How does a binder get a grip on the exposed side of a β-sheet? At this site, strands present backbone groups that need hydrogen-bond partners, small nonpolar side chains sit among charged ones, and a helix runs alongside. Whatever displaces the water must suit all of them. The target is a DUF2218 domain-containing protein from Pseudomonadaceae, possibly just one domain of it.

Here is the target: MTIDLARAVHIVEKAFLPLHGEVREDPSDASFSFAVTDGSQVLASVAHVARSQYSHAGHLAALIERTRLELAHDGHLLEPWSMPG

And here is the starting binder, a nanobody: QVQLQESGGGLVQAGGSLRLSCTTSGFTSDNFAISWFRQAPGEEREFVGAILNGFGLTDYADSVKGRFTISRDNAKNTFYLQMNSLKTEDTAVYYCAAKIIDGGVSSFRRDLDYWGQGTQVTVSS

Computed backbone of the complex, before any changes:
């Protein structure tokens, strides 16, 4: 299953509850960047997530899980999450 | 090569204000963060605040939140730390540091890639 940009963005926006995933798309190369925030404060960021990184569910899930682990390491409590089908 | 240089440090009375500058060069993309740290004698270096360049989002340590503001001047590649309502406990060497954000997960409070040489801020009572 191939995930397009809009679907990948939607998945990322929901992946860090109760924190927020703020996404910035770059249509010129179909990439995006995101930041995880708590109110006005930025807690983590990933830049330039290329199509090859998000188009396969396993790759996108691995990126999100690494981000969630980093946030948990920093003491942030996240709601359970799994890659949607 | 990324280079960072702080300026603007000095002596200021408690309750006063001071603006530090971090002049940057050598970034190959806009995907970076600038963080400010400080170190008082005999203490470990402590996080003050950060700005994520691409998003403009900021983060601050609780001890400075509401008193310090980070901003940028993209035309000149300069980042500012505006320090208001200064206290004697703000006395320290202040450093700017940079984190390159490139595909991997980035935290702005640790593991910074590049560091300036520091500027002394002294707050007198």
């Amino acid at each position: 299953m191939t995930i397009d940009l809009a679907r990948a963005v939607h998945i990322v926006e929901k992946a860090f509850l109760p924190l927020h995933g703020e996404v910035r798309e770059d249509p010129s190369d179909a990439s995006f960047s995101f930041a995880v925030t708590d109110g006005s404060q930025v807690l983590a960021s990933v830049a330039h997530v290329a199509r090859s990184q998000y188009s396969h569910a396993g790759h996108l899930a691995a990126l999100i899980e690494r981000t969630r682990l980093e946030l948990a390491h920093d003491g942030h409590l996240l709601e359970p999450w799994s890659m949607p089908g | 090569q990324v280079q960072l240089q702080e300026s603007g440090g000095g002596l200021v009375q408690a309750g006063g204000s001071l603006r530090l500058s971090c002049t940057t060069s050598g970034f190959t993309s806009d995907n970076f963060a600038i963080s400010w740290f400080r170190q008082a004698p005999g203490e470990e270096r402590e996080f003050v605040g950060a700005i994520l360049n691409g998003f403009g989002l900021t983060d601050y340590a609780d001890s400075v939140k509401g008193r310090f503001t980070i901003s940028r001047d993209n035309a000149k590649n300069t980042f500012y730390l505006q320090m208001n309502s200064l206290k004697t406990e703000d006395t320290a060497v202040y450093y700017c540091a940079a984190k390159i954000i490139d595909g991997g997960v980035s935290s702005f409070r640790r593991d910074l890639d590049y560091w300036g040489q520091g500027t002394q801020v002294t707050v007198s009572s």

Numbering runs sequentially along each chain and follows no antibody scheme. All structures and binding outcomes here are computed predictions, with nothing measured in an assay. Each mutant is made from the running best and compared with it, beginning with the starting design.

We open with T58S/R110P. In CDR2, T58 pairs its backbone with target V42, while R110 in CDR3 forms salt bridges with target E70 and D74 on the helix. Were the binder to take on both replacements, the predicted result would be a large loss of binding. No reliable complex emerges. Proline removes the positive charge and constrains the loop, a plausible cause, though we cannot separate it from T58S.

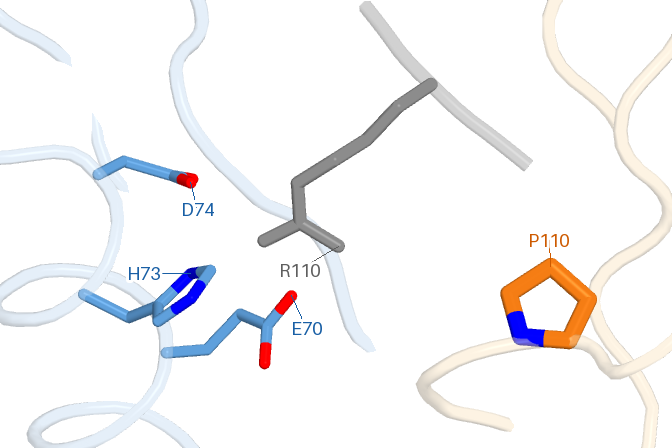
R110P overlaid on the earlier pose, with the old side chain gray, the new one orange, and target E70, H73 and D74 blue. The close-ups each come from a single predicted structure, whose polar contacts are dashed; only those that persist from model to model count as bonds in the text.

Now take F55H/G103I/V105S. F55 in CDR2 lies across target E22, R24, S33, F34 and A35. In CDR3, G103 pairs its backbone with target A47, and V105 nestles against target V46, R66, T67 and E70. This mutant's predicted affinity sinks far below the running best. Its placement is uncertain. Two nonpolar contacts turn polar at once, which may be costly, but no single replacement can take the blame.

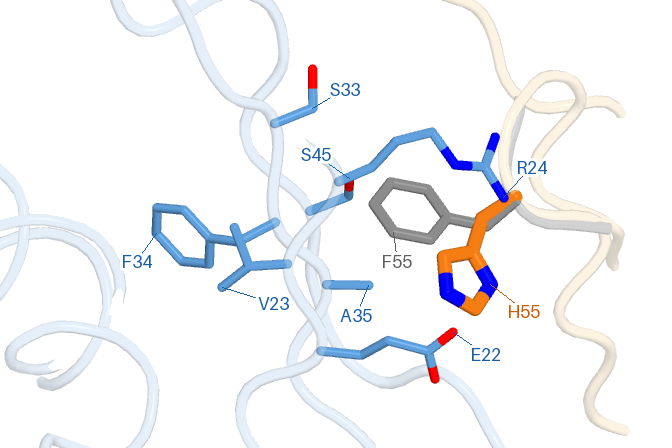
F55H overlaid on the earlier pose, near target E22, R24, F34 and A35.

F55I changes only the ring that covers those target strands. Under this mutant, interaction with the target is expected to be strongly disfavoured. Again there is no dependable pose. Isoleucine is hydrophobic too, so greasiness alone seems insufficient: a short, branched chain probably cannot cover what a flat ring does.

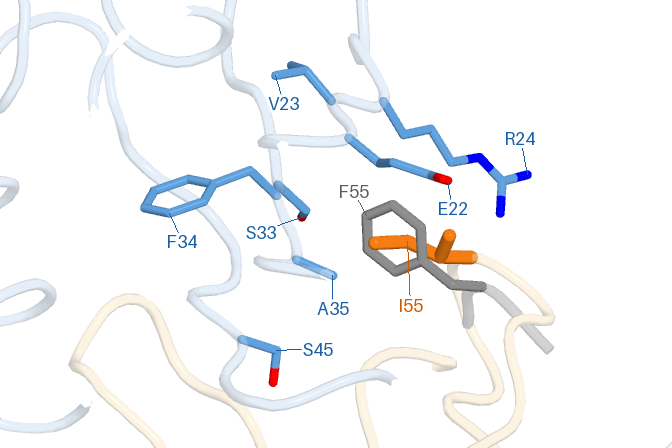
F55I beside target E22, R24, S33, F34 and A35.

G103T adds a side chain to the glycine that bonds with the backbone of target A47. Binding-wise, the mutant is predicted to be essentially unchanged, so we keep glycine. Threonine only grazes target V46, A47, H48, Q53, L63 and R66, without the backbone bond. There is apparently room here, but threonine makes little use of it.

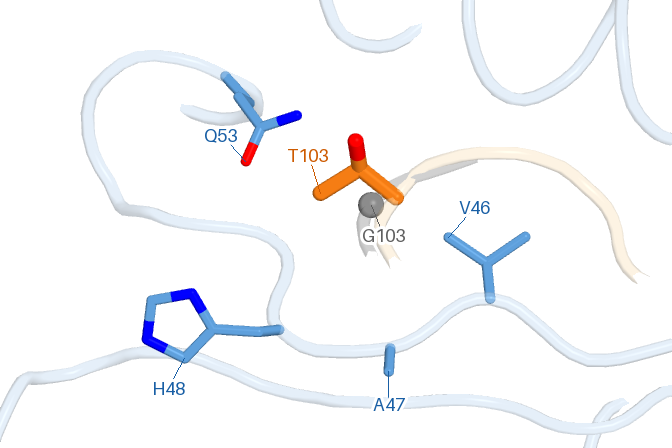
G103T beside target V46, A47, H48 and Q53.

Further along CDR3, F108P replaces a ring resting on target V42, A44 and S45. Were the binder to adopt it, the computed result would be a large improvement in binding, and this becomes the running best. Proline touches only target V42. CDR2 readjusts: L52 moves from target S45 to V42, F55 adds target V23, and D59 leans on target Q41, while L57 and T58 lose their hold on target V42. Perhaps a compact, rigid residue lets both loops seat better.

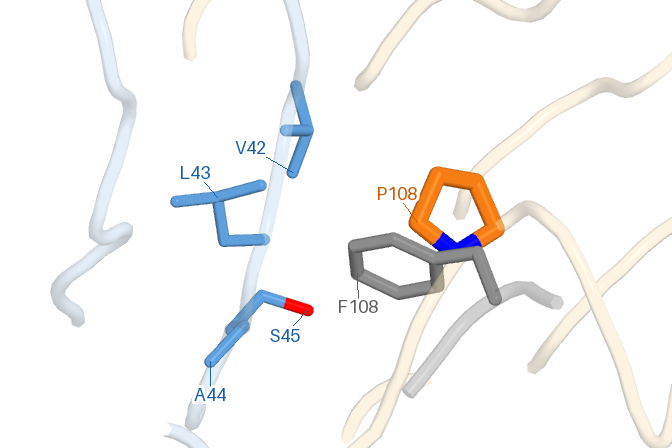
F108P beside target V42, L43, A44 and S45.

P108N then puts an amide where proline meets target V42. The mutant's modelled affinity falls far below the running best, and no trustworthy pose remains. Being smaller than phenylalanine is evidently not enough. A polar side chain is probably a poor partner for that valine.

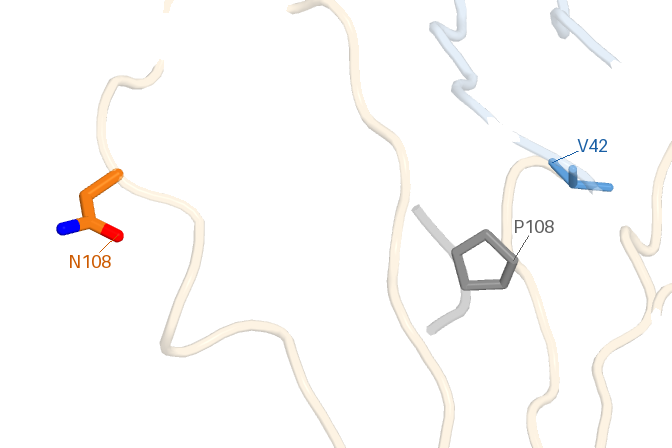
P108N overlaid on the earlier pose, beside target V42.

Consider G54E/S106N. G54 in CDR2 just brushes target R24, while S106 holds target S45 through backbone and side-chain hydrogen bonds. Under this mutant, the predicted interaction is about the same, and neither replacement is kept. E54 lies against target R24 and bonds to target S33, and N106 preserves the backbone pairing. However, G103 loses its bond to target A47, and V105 its contact with target V46. Gains and losses may simply cancel.

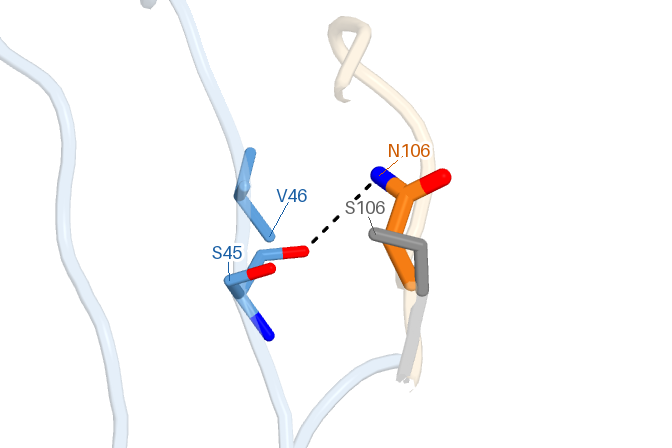
S106N beside target S45 and V46.

G103N/P108I alters the glycine paired with target A47 and the proline on target V42. In predicted binding, this mutant is improved, and we carry both replacements forward. N103 keeps the backbone bond and reaches target Q53, while I108 stays on target V42. L52 returns to target S45, with which S106 loses its side-chain bonds. The added reach may help, and isoleucine keeps position 108 nonpolar, but the credit belongs to the pair.

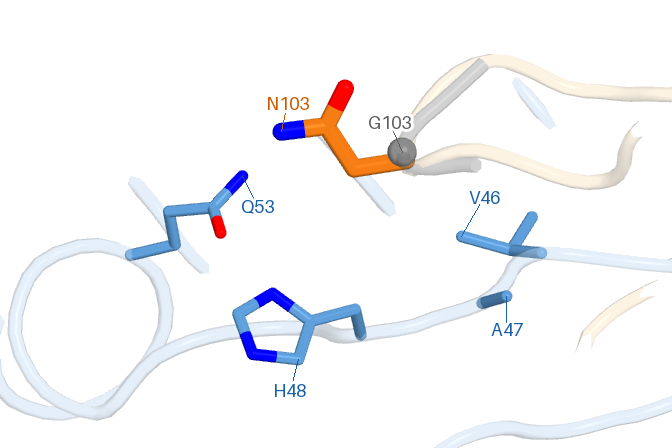
G103N beside target V46, A47, H48 and Q53.

Back in CDR2, F55Q replaces the ring that now spans target E22 to R24 and S33 to A35. Were the binder to accept glutamine here, we would expect a large loss of binding. Q55 retains only target R24. A flexible polar chain apparently leaves most of this patch uncovered.

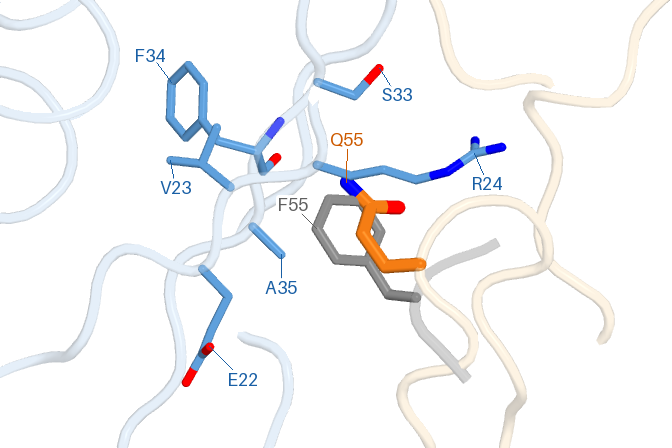
F55Q beside target E22 to R24 and S33 to A35.

Next comes L52F/T58V/G104Y. L52 rests on target S45, T58 skims target S40 and V42, and G104 in CDR3 lightly touches target S45 and V46. The mutant's computed affinity drops far below the running best. With no convincing pose, contacts cannot tell us why. Two new aromatic rings might crowd the strand, although T58V could also contribute.

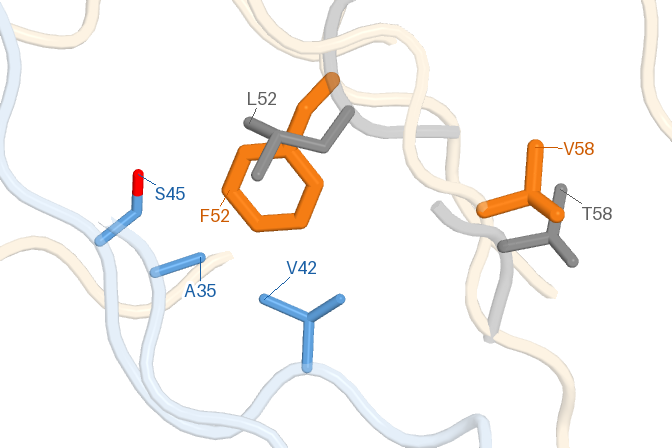
L52F and T58V with target A35, V42 and S45.

F55H/D59I changes the ring on the sheet together with D59, which leans on target Q41 and bonds to the backbone of target V42. Under this mutant, interaction is predicted to be heavily disfavoured. The binder finds no clear placement. Histidine is smaller and more polar than phenylalanine, and isoleucine's side chain cannot hydrogen-bond, so either could be responsible.

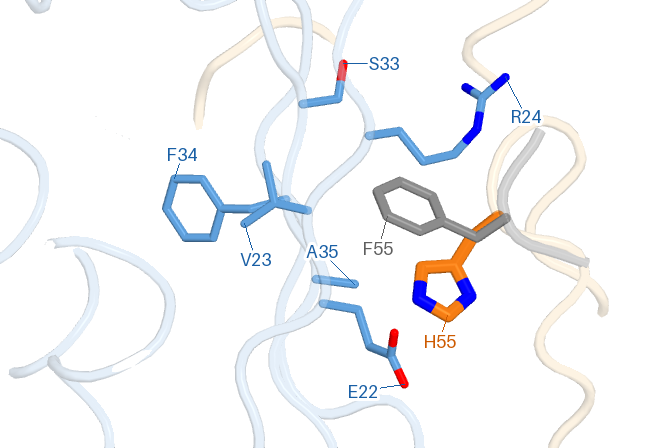
F55H overlaid on the earlier pose, with target E22 to R24 and S33 to A35.

F55Y/D59E revisits the same two contacts, adding a hydroxyl to the ring and a methylene to the acid. Binding-wise, the mutant is modelled as severely impaired. Yet E59 keeps the aspartate's contacts, and Y55 covers most of the old patch, missing target V23 but bonding to the backbone of target S33 and F34. N103 trades its backbone pairing and its contact with target Q53 for side-chain bonds. These contacts do not readily explain so large a drop, though stripping water from the hydroxyl may be expensive.

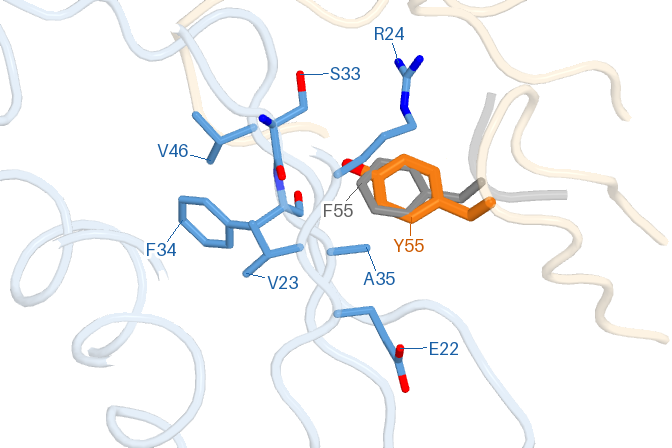
F55Y beside target V23, R24, S33, F34 and V46.

Turn to G104E/S107N/I108P, all in CDR3. G104 skims target S45 and V46, S107 has no lasting target partner, and I108 sits on target V42. Were the binder to take on all three, the prediction would be improved binding, so this becomes the running best. E104 makes only glancing contact, now including target R66. N107 bonds to the backbone of target L43, and P108 keeps target V42. In CDR1, D30 gains a salt bridge with target R24. The added polar links may help, but no replacement is isolated.

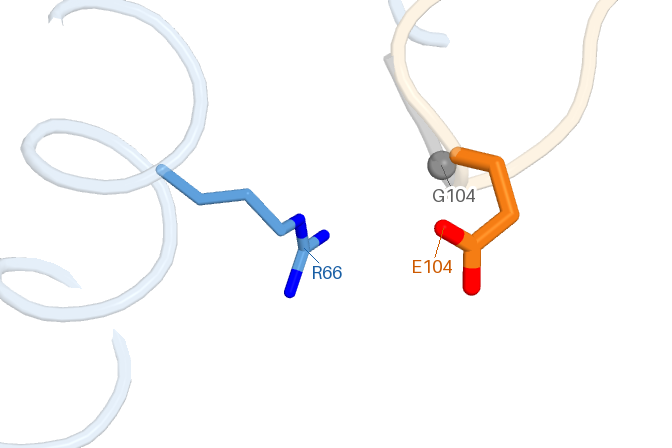
G104E beside target R66.

N103I replaces an asparagine that now hydrogen-bonds with target A47, H48, Q53 and R66. The mutant's predicted affinity stays roughly level with the running best, so asparagine remains. I103 keeps the backbone pairing with target A47 and settles against target V49, Q53 and L63. Nonpolar packing seems to compensate for the lost hydrogen bonds.

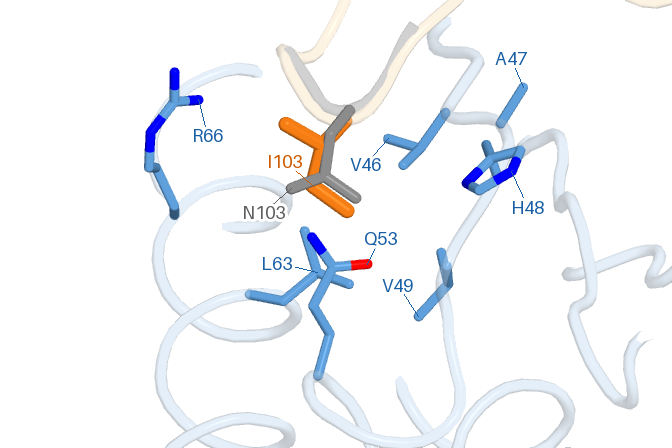
N103I among target A47, H48, V49, Q53 and L63.

D59G removes the side chain that lies against target Q41 and V42 and bonds to the latter's backbone. Under this mutant, the computed interaction is strongly disfavoured. Glycine scarcely reaches the target, and N103 loses its side-chain bonds as well, although Y60 and R109 gain bonds to target Q41. The aspartate probably anchors CDR2 to this target loop, and glycine may also loosen the binder's backbone.

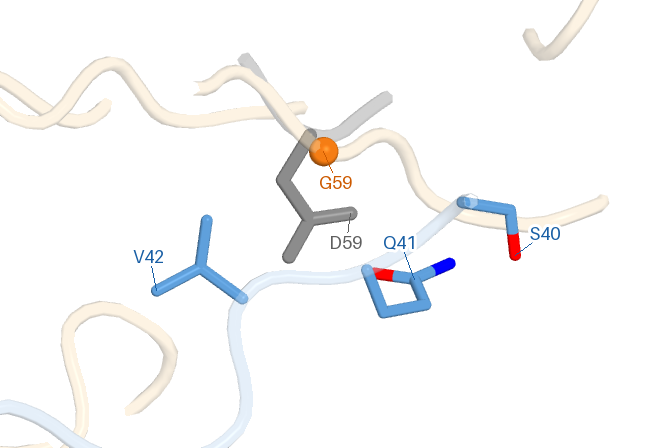
D59G beside target S40, Q41 and V42.

In N107M/R109T, the outgoing asparagine bonds to the backbone of target L43, and the arginine, also in CDR3, rests on target Q41. In modelled binding, this mutant is greatly impaired. M107 reaches target A44, E70 and L71, while T109 only brushes target D74. The bond to target L43 disappears, as do D30's salt bridge and D59's bond to target V42. New packing apparently fails to repay those losses, whichever replacement causes them.

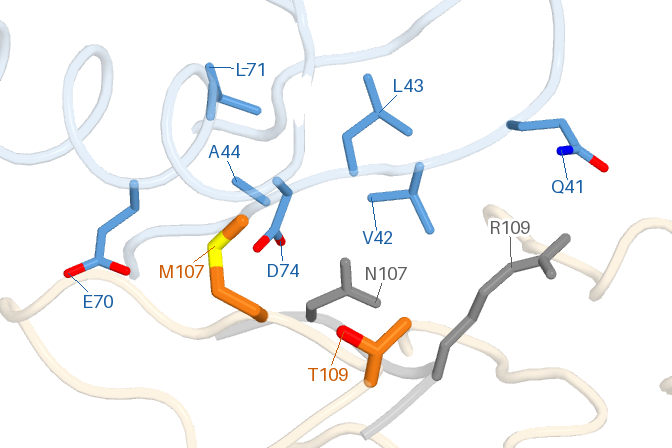
N107M and R109T with target Q41, L43, A44, E70, L71 and D74.

L52I swaps the CDR2 leucine on target V42 for its isomer. Were the binder to make this exchange, the expected result would be a loss of binding. I52 still meets target V42, and V105 adds target A44, but D30's salt bridge and the side-chain bond from S106 to target S45 vanish. Branching nearer the backbone may nudge the neighbouring loops out of position.

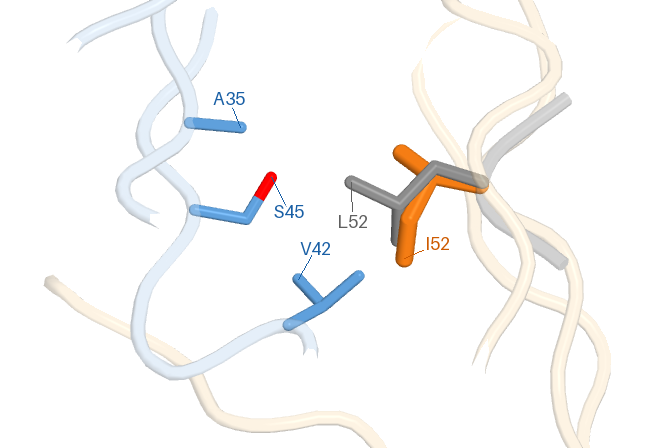
L52I beside target A35, V42 and S45.

I100R/N103T/S106V lies within CDR3. I100 has no persistent target contact, N103 bonds with target A47, H48, Q53 and R66, and S106 bonds with target S45. The mutant's predicted affinity sinks below the running best. R100 finds no steady partner, T103 makes only faint contacts, V106 keeps just the backbone pairing, and N107 lets go of target L43. A thinner hydrogen-bond network is a likely cause, though we cannot apportion it.

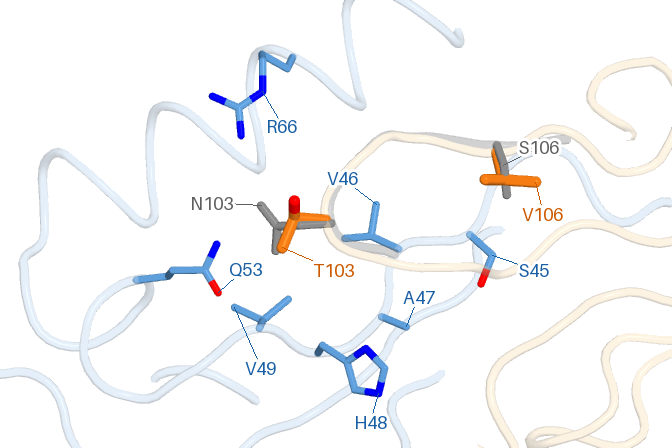
N103T and S106V with target S45, A47, H48, Q53 and R66.

The best design overall therefore carries G103N/G104E/S107N/F108P. It is predicted to bind far better than the start, with a confidently modelled interface.

Here is its sequence: QVQLQESGGGLVQAGGSLRLSCTTSGFTSDNFAISWFRQAPGEEREFVGAILNGFGLTDYADSVKGRFTISRDNAKNTFYLQMNSLKTEDTAVYYCAAKIIDNEVSNPRRDLDYWGQGTQVTVSS

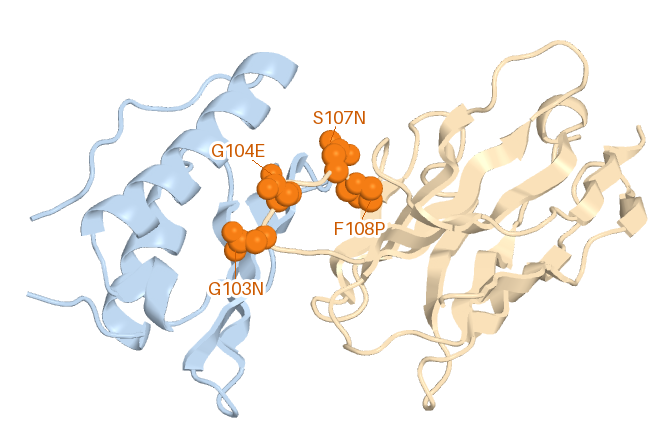
The whole final complex, with the target pale blue, the binder pale orange, and side chains that differ from the start as orange spheres.

So what does this target want? In CDR2, the predictions favour phenylalanine at 55 across the sheet, aspartate at 59 to hold the backbone of target V42, and leucine over isoleucine at 52. In CDR3, they favour a compact nonpolar residue at 108, proline or isoleucine, against target V42. They also favour hydrogen bonds along the target backbone, from binder 103 to target A47, S106 to target S45, and N107 to target L43. Position 103 accepts asparagine or isoleucine, both of which preserve that pairing. V105 and R110 engage the target helix through packing and charge, although they, like binder positions 104, 106 and 107, change only alongside other replacements.

The predictions argue against an aliphatic or polar substitute at binder position 55, against removing the side chain at 59, and against phenylalanine or asparagine at 108. Added contacts alone are a poor guide: the favoured designs combine a well-fitted ring with close, polar contact along the target's backbone.